Side-chain replacements in a minibinder against a Moorena ATP-grasp domain protein

The target is an ATP-grasp domain protein from Moorena: MFSSDGTIPVLNCQEINEICTNKYKTFQLFSDYSPQTYLVNTKEEFIEALKTIPGQYKVVKPVDGLEARNVHIGDDEFLKKQHCPYPFLVQEFLDSRSGIPGIVDGVHDFRVALLNGEILHSIVRTPASGKLVASVTEGGEMRVVEIELIPSTVLELVEQIEKHMVQYGNRFYGIDIALVNGQPKIIELNSRVSIWDNQQHEVFASTKRKLAEVLVAL

The starting minibinder has 67 residues: MKPLSPFYRGAGNKIVIARQLDEDTVLVYDVDKGRVVEVKKADARKYSYPITDAEEALRIMDKLLSV

Here is the predicted structure of the unmutated complex.
């Protein structure tokens, strides 16, 4: 009888956690599906990034995505007034107002949750009135979307991300996606996908069970 | 304050099943004492257990999510 002895399987491994937590690494690795993103180390680099990135609105965020603080959205003059410690990211704003056909008519955040390449559930979040980003904790709404309704363009994005992620073995992560005039773009990757839902939808019970089965088989 | 998903980590035949509360703290299930405890994230490894039954893992997840 043999032992798998020298290998300690982990869900998620450090490489996945780094890809998800270091937002610059995320957007550089998946640049074909990402907003334009610059890592700025100086004020001169910050000003140059603002001039280079298209659009009236842009995003300033910390490199470490574990903290929601210091995320700012606005025009160049607003962003220049924000106090963010270097280095930080300057990024194209993802304008999702055109929605997702059959799912949402406006601004959104569309999440798919993946376990070893299988989409276990998907949700759409919509903003409180007048907000530029969707957030349930700021008065937004969340709704489960049936997996059969996921647009083929979103499935193609997931496939391309998975072509890279499969090398890391057992993995449970989420992809937050915005459709910008029908083009899917990565908002973020999350290695700490919530399986807790106040709506008590059966898909979250199924997600928990499948996750438990993988955990004990590691 | 947003709900966070459980933090999962395998180590041989032992698993840490945790629910992150904030940057530095997690909930873990203390199998020896039969209760959920709040600990520093760095200390969560002390609560790794040999869990080989998916129903047991699921029960622990449910206890962490119900707090």
């Amino acid at each position: 009888m043999f032992s798998s002895d020298g290998t300690i399987p982990v869900l998620n491994c450090q490489e996945i956690n780094e890809i998800c937590t270091n937002k610059y690494k995320t957007f550089q690795l998946f640049s074909d599906y990402s907003p334009q993103t610059y890592l700025v180390n100086t004020k001169e680099e910050f000003i140059e990034a603002l001039k280079t990135i298209p659009g009236q609105y842009k995003v300033v965020k910390p490199v470490d995505g574990l903290e929601a603080r210091n995320v700012h959205i606005g025009d160049d003059e607003f962003l220049k007034k924000q106090h963010c410690p270097y280095p930080f990211l300057v990024q194209e704003f993802l304008d999702s107002r055109s929605g997702i056909p059959g799912i949402v008519d406006g601004v959104h955040d569309f999440r798919v949750a993946l376990l070893n390449g299988e989409i276990l559930h998907s949700i759409v979040r919509t903003p409180a009135s007048g907000k530029l980003v969707a957030s349930v904790t700021e008065g937004g709404e969340m709704r489960v979307v049936e997996i059969e309704l996921i647009p083929s363009t979103v499935l193609e994005l997931v496939e391309q991300i998975e072509k890279h992620m499969v090398q890391y073995g057992n993995r449970f992560y989420g992809i937050d996606i915005a459709l910008v005039n029908g083009q899917p773009k990565i908002i973020e990757l999350n290695s700490r996908v919530s399986i807790w839902d106040n709506q008590q939808h059966e898909v979250f019970a199924s997600t928990k069970r499948k996750l438990a089965e993988v955990l004990v088989a590691l | 304050m947003k709900p966070l998903s459980p933090f999962y980590r395998g180590a041989g035949n032992k698993i840490v099943i945790a629910r992150q509360l904030d940057e530095d703290t997690v909930l873990v299930y203390d199998v020896d004492k039969g209760r959920v405890v709040e600990v520093k994230k760095a200390d969560a490894r002390k609560y790794s257990y040999p869990i080989t039954d998916a129903e047991e893992a699921l029960r622990i997840m449910d206890k962490l999510l119900s707090v």

The binder's second helix lies against a target helix, where nonpolar L211, A212, L215 and V216 sit beside charged K208, R209 and E213. Its N-terminal stretch meets the target loop running from R192 to W196. All structures and binding effects here come from computation, not experiment.

The first mutant pairs D53T, at a loop residue grazing target V216, with M61F, at a second-helix residue resting on target L211 and A212. The model predicts greatly impaired binding. No reliable pose emerges, so contacts cannot explain the loss, and the starting design remains the current lead.

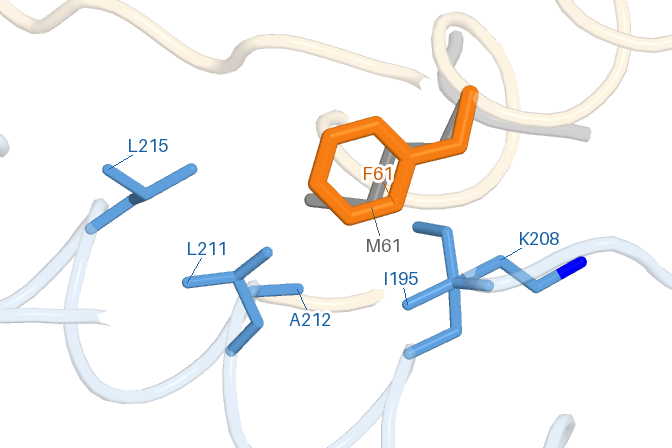
M61F near target K208, L211, A212 and L215, with the old side chain gray, the new one orange and target residues blue. Here and below, any dashes link polar atoms that lie close in one sampled model; the text goes by what most predictions agree on, which may be fewer bonds.

G12I replaces a loop glycine that brushes target I8. The predicted outcome is a large loss of affinity. Again the pose is uncertain; perhaps this loop needs glycine's small size or backbone freedom.

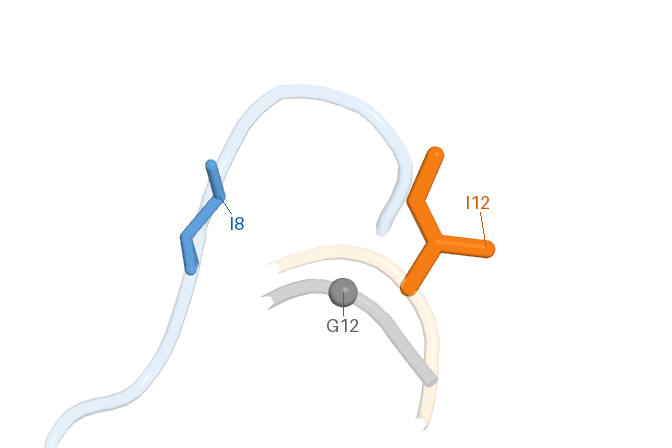
G12I beside target I8, with the mutant laid onto the earlier pose.

I15V shortens a second-strand residue skimming target L215 and V216, while E55M removes the second helix's salt bridge to target R209. Together they decrease the computed affinity. V15 reaches only target L215, M55 finds no steady partner, and binder Q20 loses its hydrogen bond to target R192. Either replacement could be responsible.

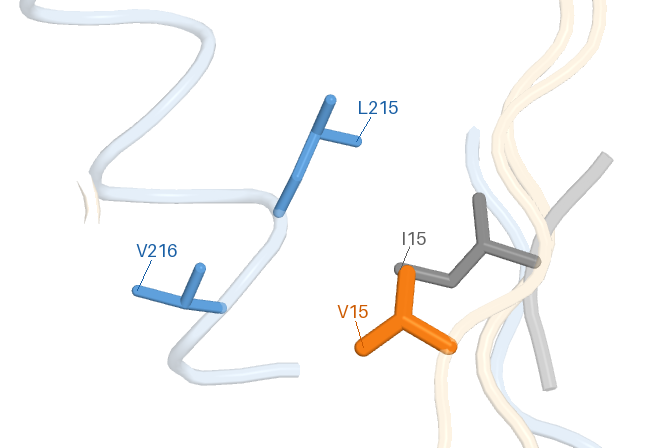
I15V with target L215 and V216.

K41E reverses a first-helix positive charge close to target R192, and comes with D53T at the edge of target V216. The model suggests enhanced recognition, and this mutant becomes the current lead. E41 touches target M1, T53 still grazes target V216, and binder I17 gains contact with target L215. Relief of charge repulsion is plausible, though the two replacements are not separated.

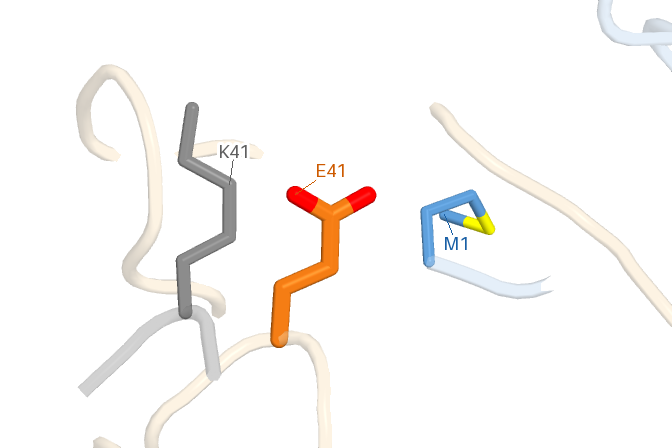
K41E with target M1.

A57L enlarges a second-helix alanine sitting on target A212. This sequence is expected to bind more loosely. Leucine additionally reaches target L215 and V216, but binder I17 comes off target L215 and binder S5 off target R192. The extra bulk probably disturbs a close fit.

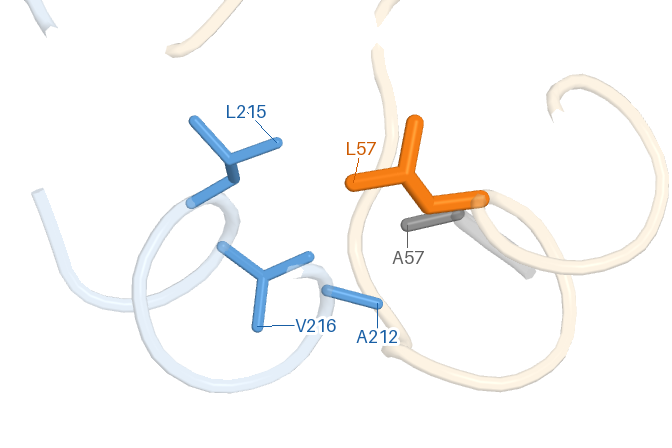
A57L with target A212, L215 and V216.

I17K charges a second-strand residue lying on target L215, and M61I branches the side chain against target K208, L211 and A212. Modelled binding is severely impaired. The pose shifts, K17 has no stable contact, and I61 no longer reaches target K208. A charge facing nonpolar surface and a shorter reach at 61 may both contribute.

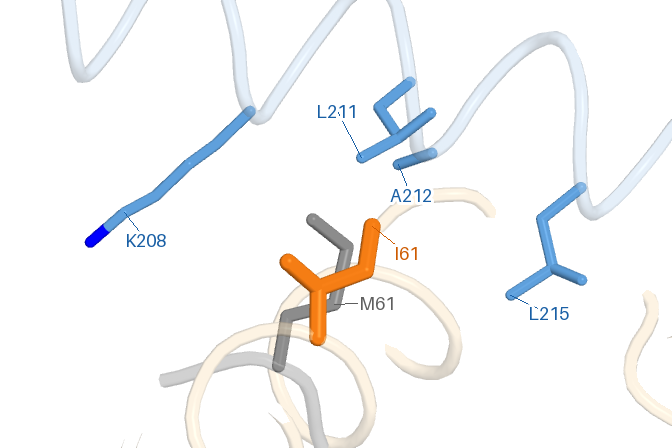
M61I with target K208, L211, A212 and L215.

M1K alters the binder's first residue, which touches target D197, and L58F enlarges a second-helix residue against target K208. The prediction is a large loss of affinity. K1 has no steady partner, even though lysine could pair with aspartate, while F58 adds target R209. Lost methionine packing or an awkward ring could explain it.

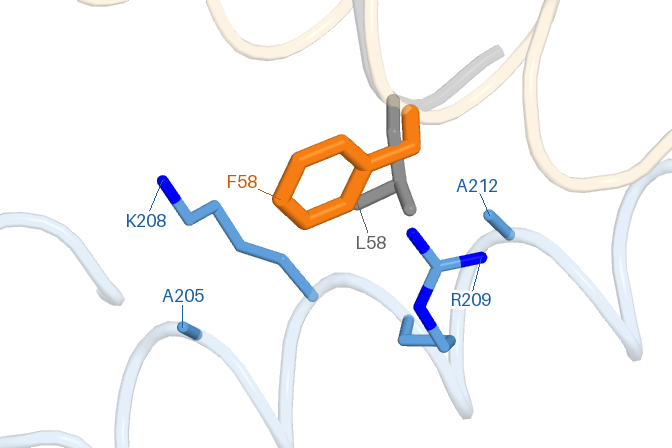
L58F with target A205, K208, R209 and A212.

I17V trims the side chain on target L215, and E23I removes a loop carboxylate that touches target L66 near the like-charged target D64. These changes lower the predicted affinity. I23 keeps target L66, but V17 loses its contact, which may outweigh any relief of repulsion.

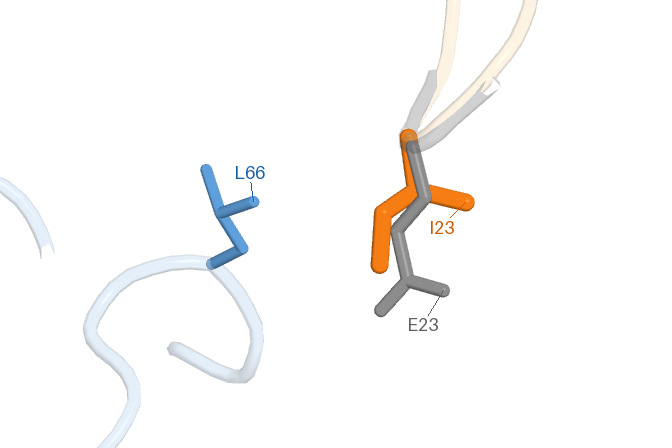
E23I with target L66.

T53M lengthens the loop residue grazing target V216, and A54K replaces a second-helix alanine on target A212 and E213. The model suggests strongly hindered recognition. Yet M53 still grazes target V216, K54 forms a salt bridge with target E213, and binder E41 forms one with target R192. The contacts do not explain this result.

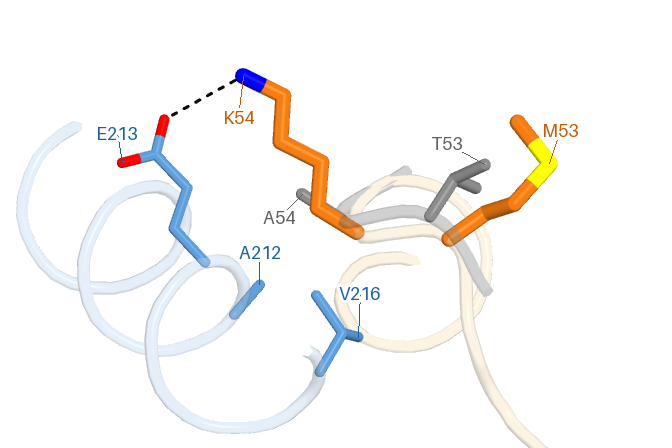
A54K and T53M with target A212, E213 and V216.

E55G and D62G remove two second-helix acids: E55 has no steady contact in the current lead, while D62 pairs with target K208. This sequence is predicted to bind far more loosely. It has no dependable pose, but glycines may well destabilize the helix, besides removing the salt bridge.

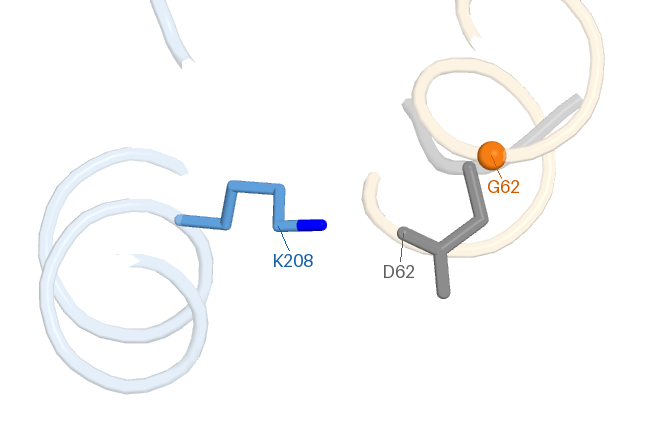
D62G with target K208.

P6V replaces a first-strand proline that has no consistent target contact in the current lead. The model predicts improved binding, and the replacement is carried forward. In a shifted pose, V6 lies against target R192, binder Y8 meets target I8, and binder R9 makes a backbone-to-backbone hydrogen bond with that same isoleucine. Valine suits extended backbone better than proline, so it probably helps this strand pair with the target.

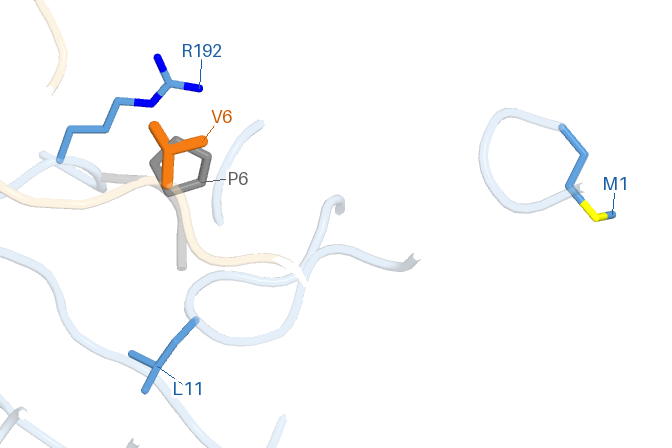
P6V with target M1, L11 and R192.

Y8F removes the hydroxyl from a first-strand tyrosine resting on target I8 and P9. The predicted outcome is a loss of affinity. The pose changes, placing the ring against target P9, V10, L215 and L218. Binder R9 loses its hydrogen bonds to target I8 and L218, and binder E41 its salt bridge to target R192. The less polar ring may favor a placement that compromises strand pairing.

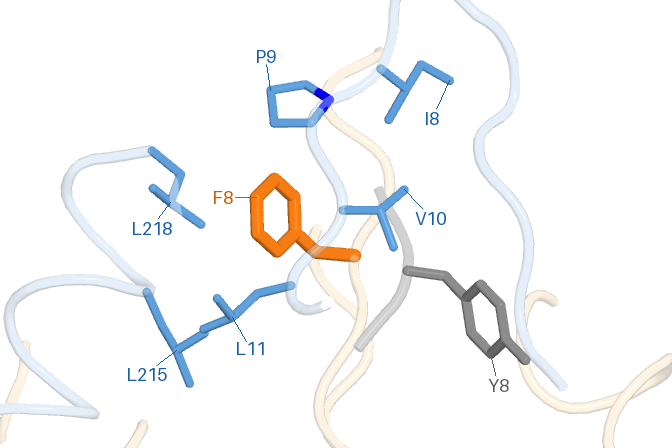
Y8F with target I8, P9, V10, L215 and L218.

Y8K replaces that same ring on target I8 and P9, while E55H replaces a glutamate now paired with target R209. Computed affinity decreases. K8 hydrogen-bonds to the backbone of target L218, H55 has no steady partner, and binder R9 again loses its backbone bond to target I8. Both the ring and the salt bridge may be missed.

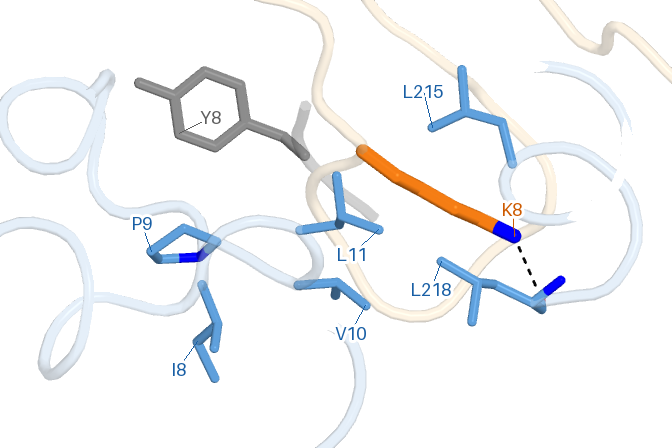
Y8K with target I8, P9 and L218.

L4M changes a loop residue that touches target I195 and shares a backbone bond with target V193; Y8F accompanies it, over target I8 and P9. The model suggests hindered recognition. The pose shifts, with M4 backbone-bonded to target I195 and F8 to target L11, while the bond from binder R9 to target I8 disappears. An altered strand register is a likely cause, and since Y8F loses alone, L4M cannot be judged.

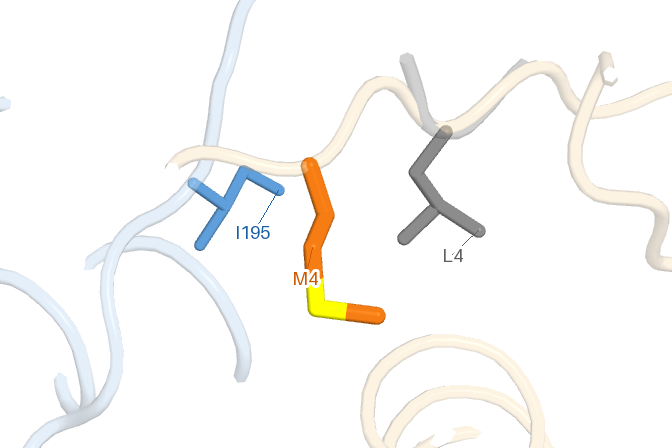
L4M with target I195, the old binder laid onto the new pose.

S5E puts an acid at a loop position touching target R192, and E55D shortens the acid paired with target R209. This sequence is expected to bind less tightly. Each new residue forms a salt bridge with its arginine, but the pose moves, and binder L4 loses its backbone bond to target V193. The added charge pair may come at the expense of backbone fit.

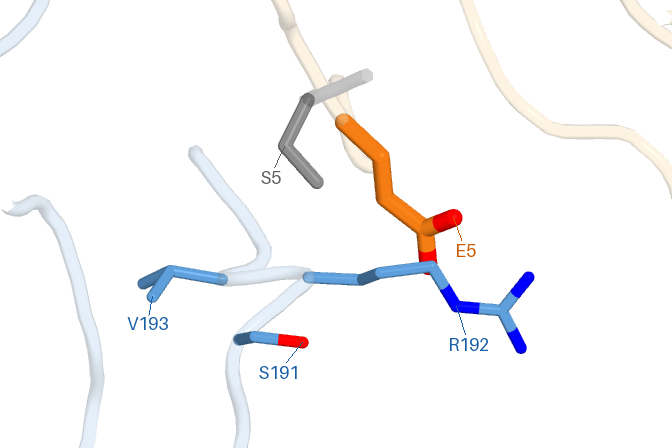
S5E with target S191, R192 and V193.

A54V and M61F enlarge two second-helix residues, the first on target A212 and E213, the second on target L211 and A212. Modelled binding improves, making this the current lead. V54 keeps its partners, while F61 extends to target K208 and L215, suggesting fuller coverage of the target helix. Neither can take sole credit, and M61F also appeared in the much poorer first mutant, so its value may depend on context.

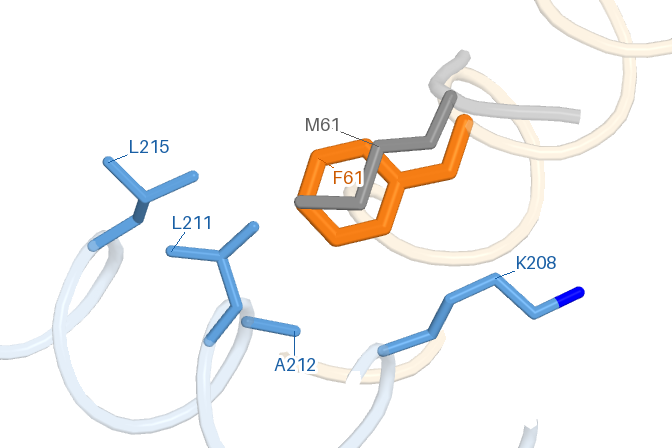
M61F with target K208, L211, A212 and L215.

F7W enlarges a first-strand ring nestled among target V10, L11, L211 and L215, at a residue backbone-bonded to target V10. With it comes Y8F, over target I8 and P9. The predicted outcome is a large loss of affinity. In the shifted pose, W7 lies against target R192 and F8 takes over target L11 and L215. Tryptophan may be too large for the pocket, although Y8F is unfavorable by itself.

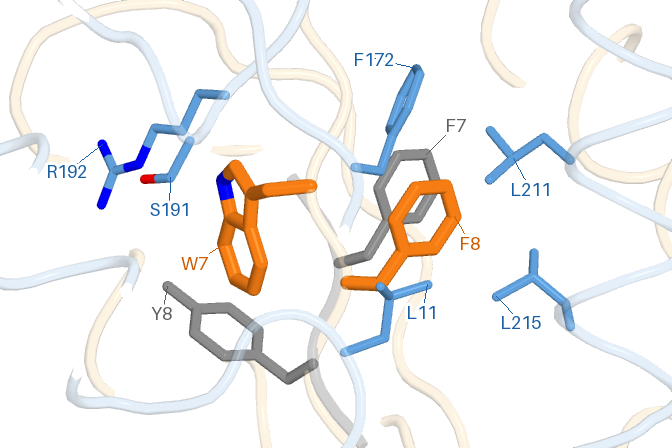
F7W and Y8F with target L11, R192, L211 and L215, the old binder laid onto the new pose.

The best design carries P6V, K41E, D53T, A54V and M61F, and is predicted to bind far better than the start, with a confidently modelled interface: MKPLSVFYRGAGNKIVIARQLDEDTVLVYDVDKGRVVEVKEADARKYSYPITTVEEALRIFDKLLSV

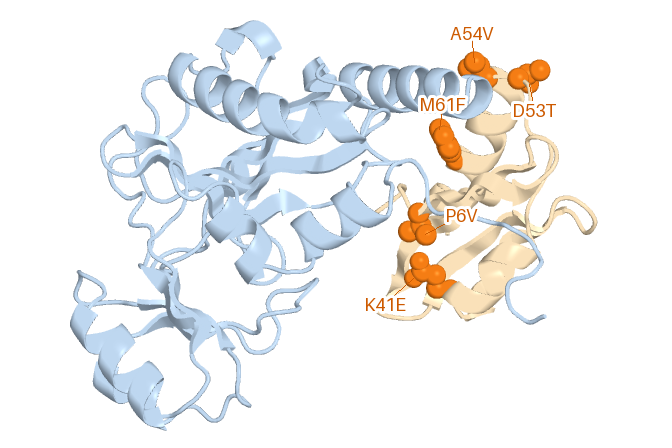
The final complex, with the target pale blue, the binder pale orange and side chains that differ from the start as orange spheres.

The predictions favor a binder whose N-terminal stretch pairs with the target's backbone: binder K2 and L4 with target I195 and V193, and binder F7 and R9 with target V10 and I8. That arrangement does best with valine at binder position 6, phenylalanine at 7 and tyrosine at 8. Against the target helix, they favor nonpolar side chains of fitting size, namely binder I15, I17, V54, L58 and F61, with a small alanine at 57. Around these, binder acids E41, E55 and D62 complement target R192, R209 and K208.

The predictions argue against extra bulk at binder position 57, isoleucine at 12 and loss of the tyrosine at 8. Less directly, the paired replacements caution against tryptophan at 7, a shorter or charged residue at 17 and glycines in the second helix. An added contact or salt bridge does not ensure better predicted binding, particularly when existing backbone pairing is lost.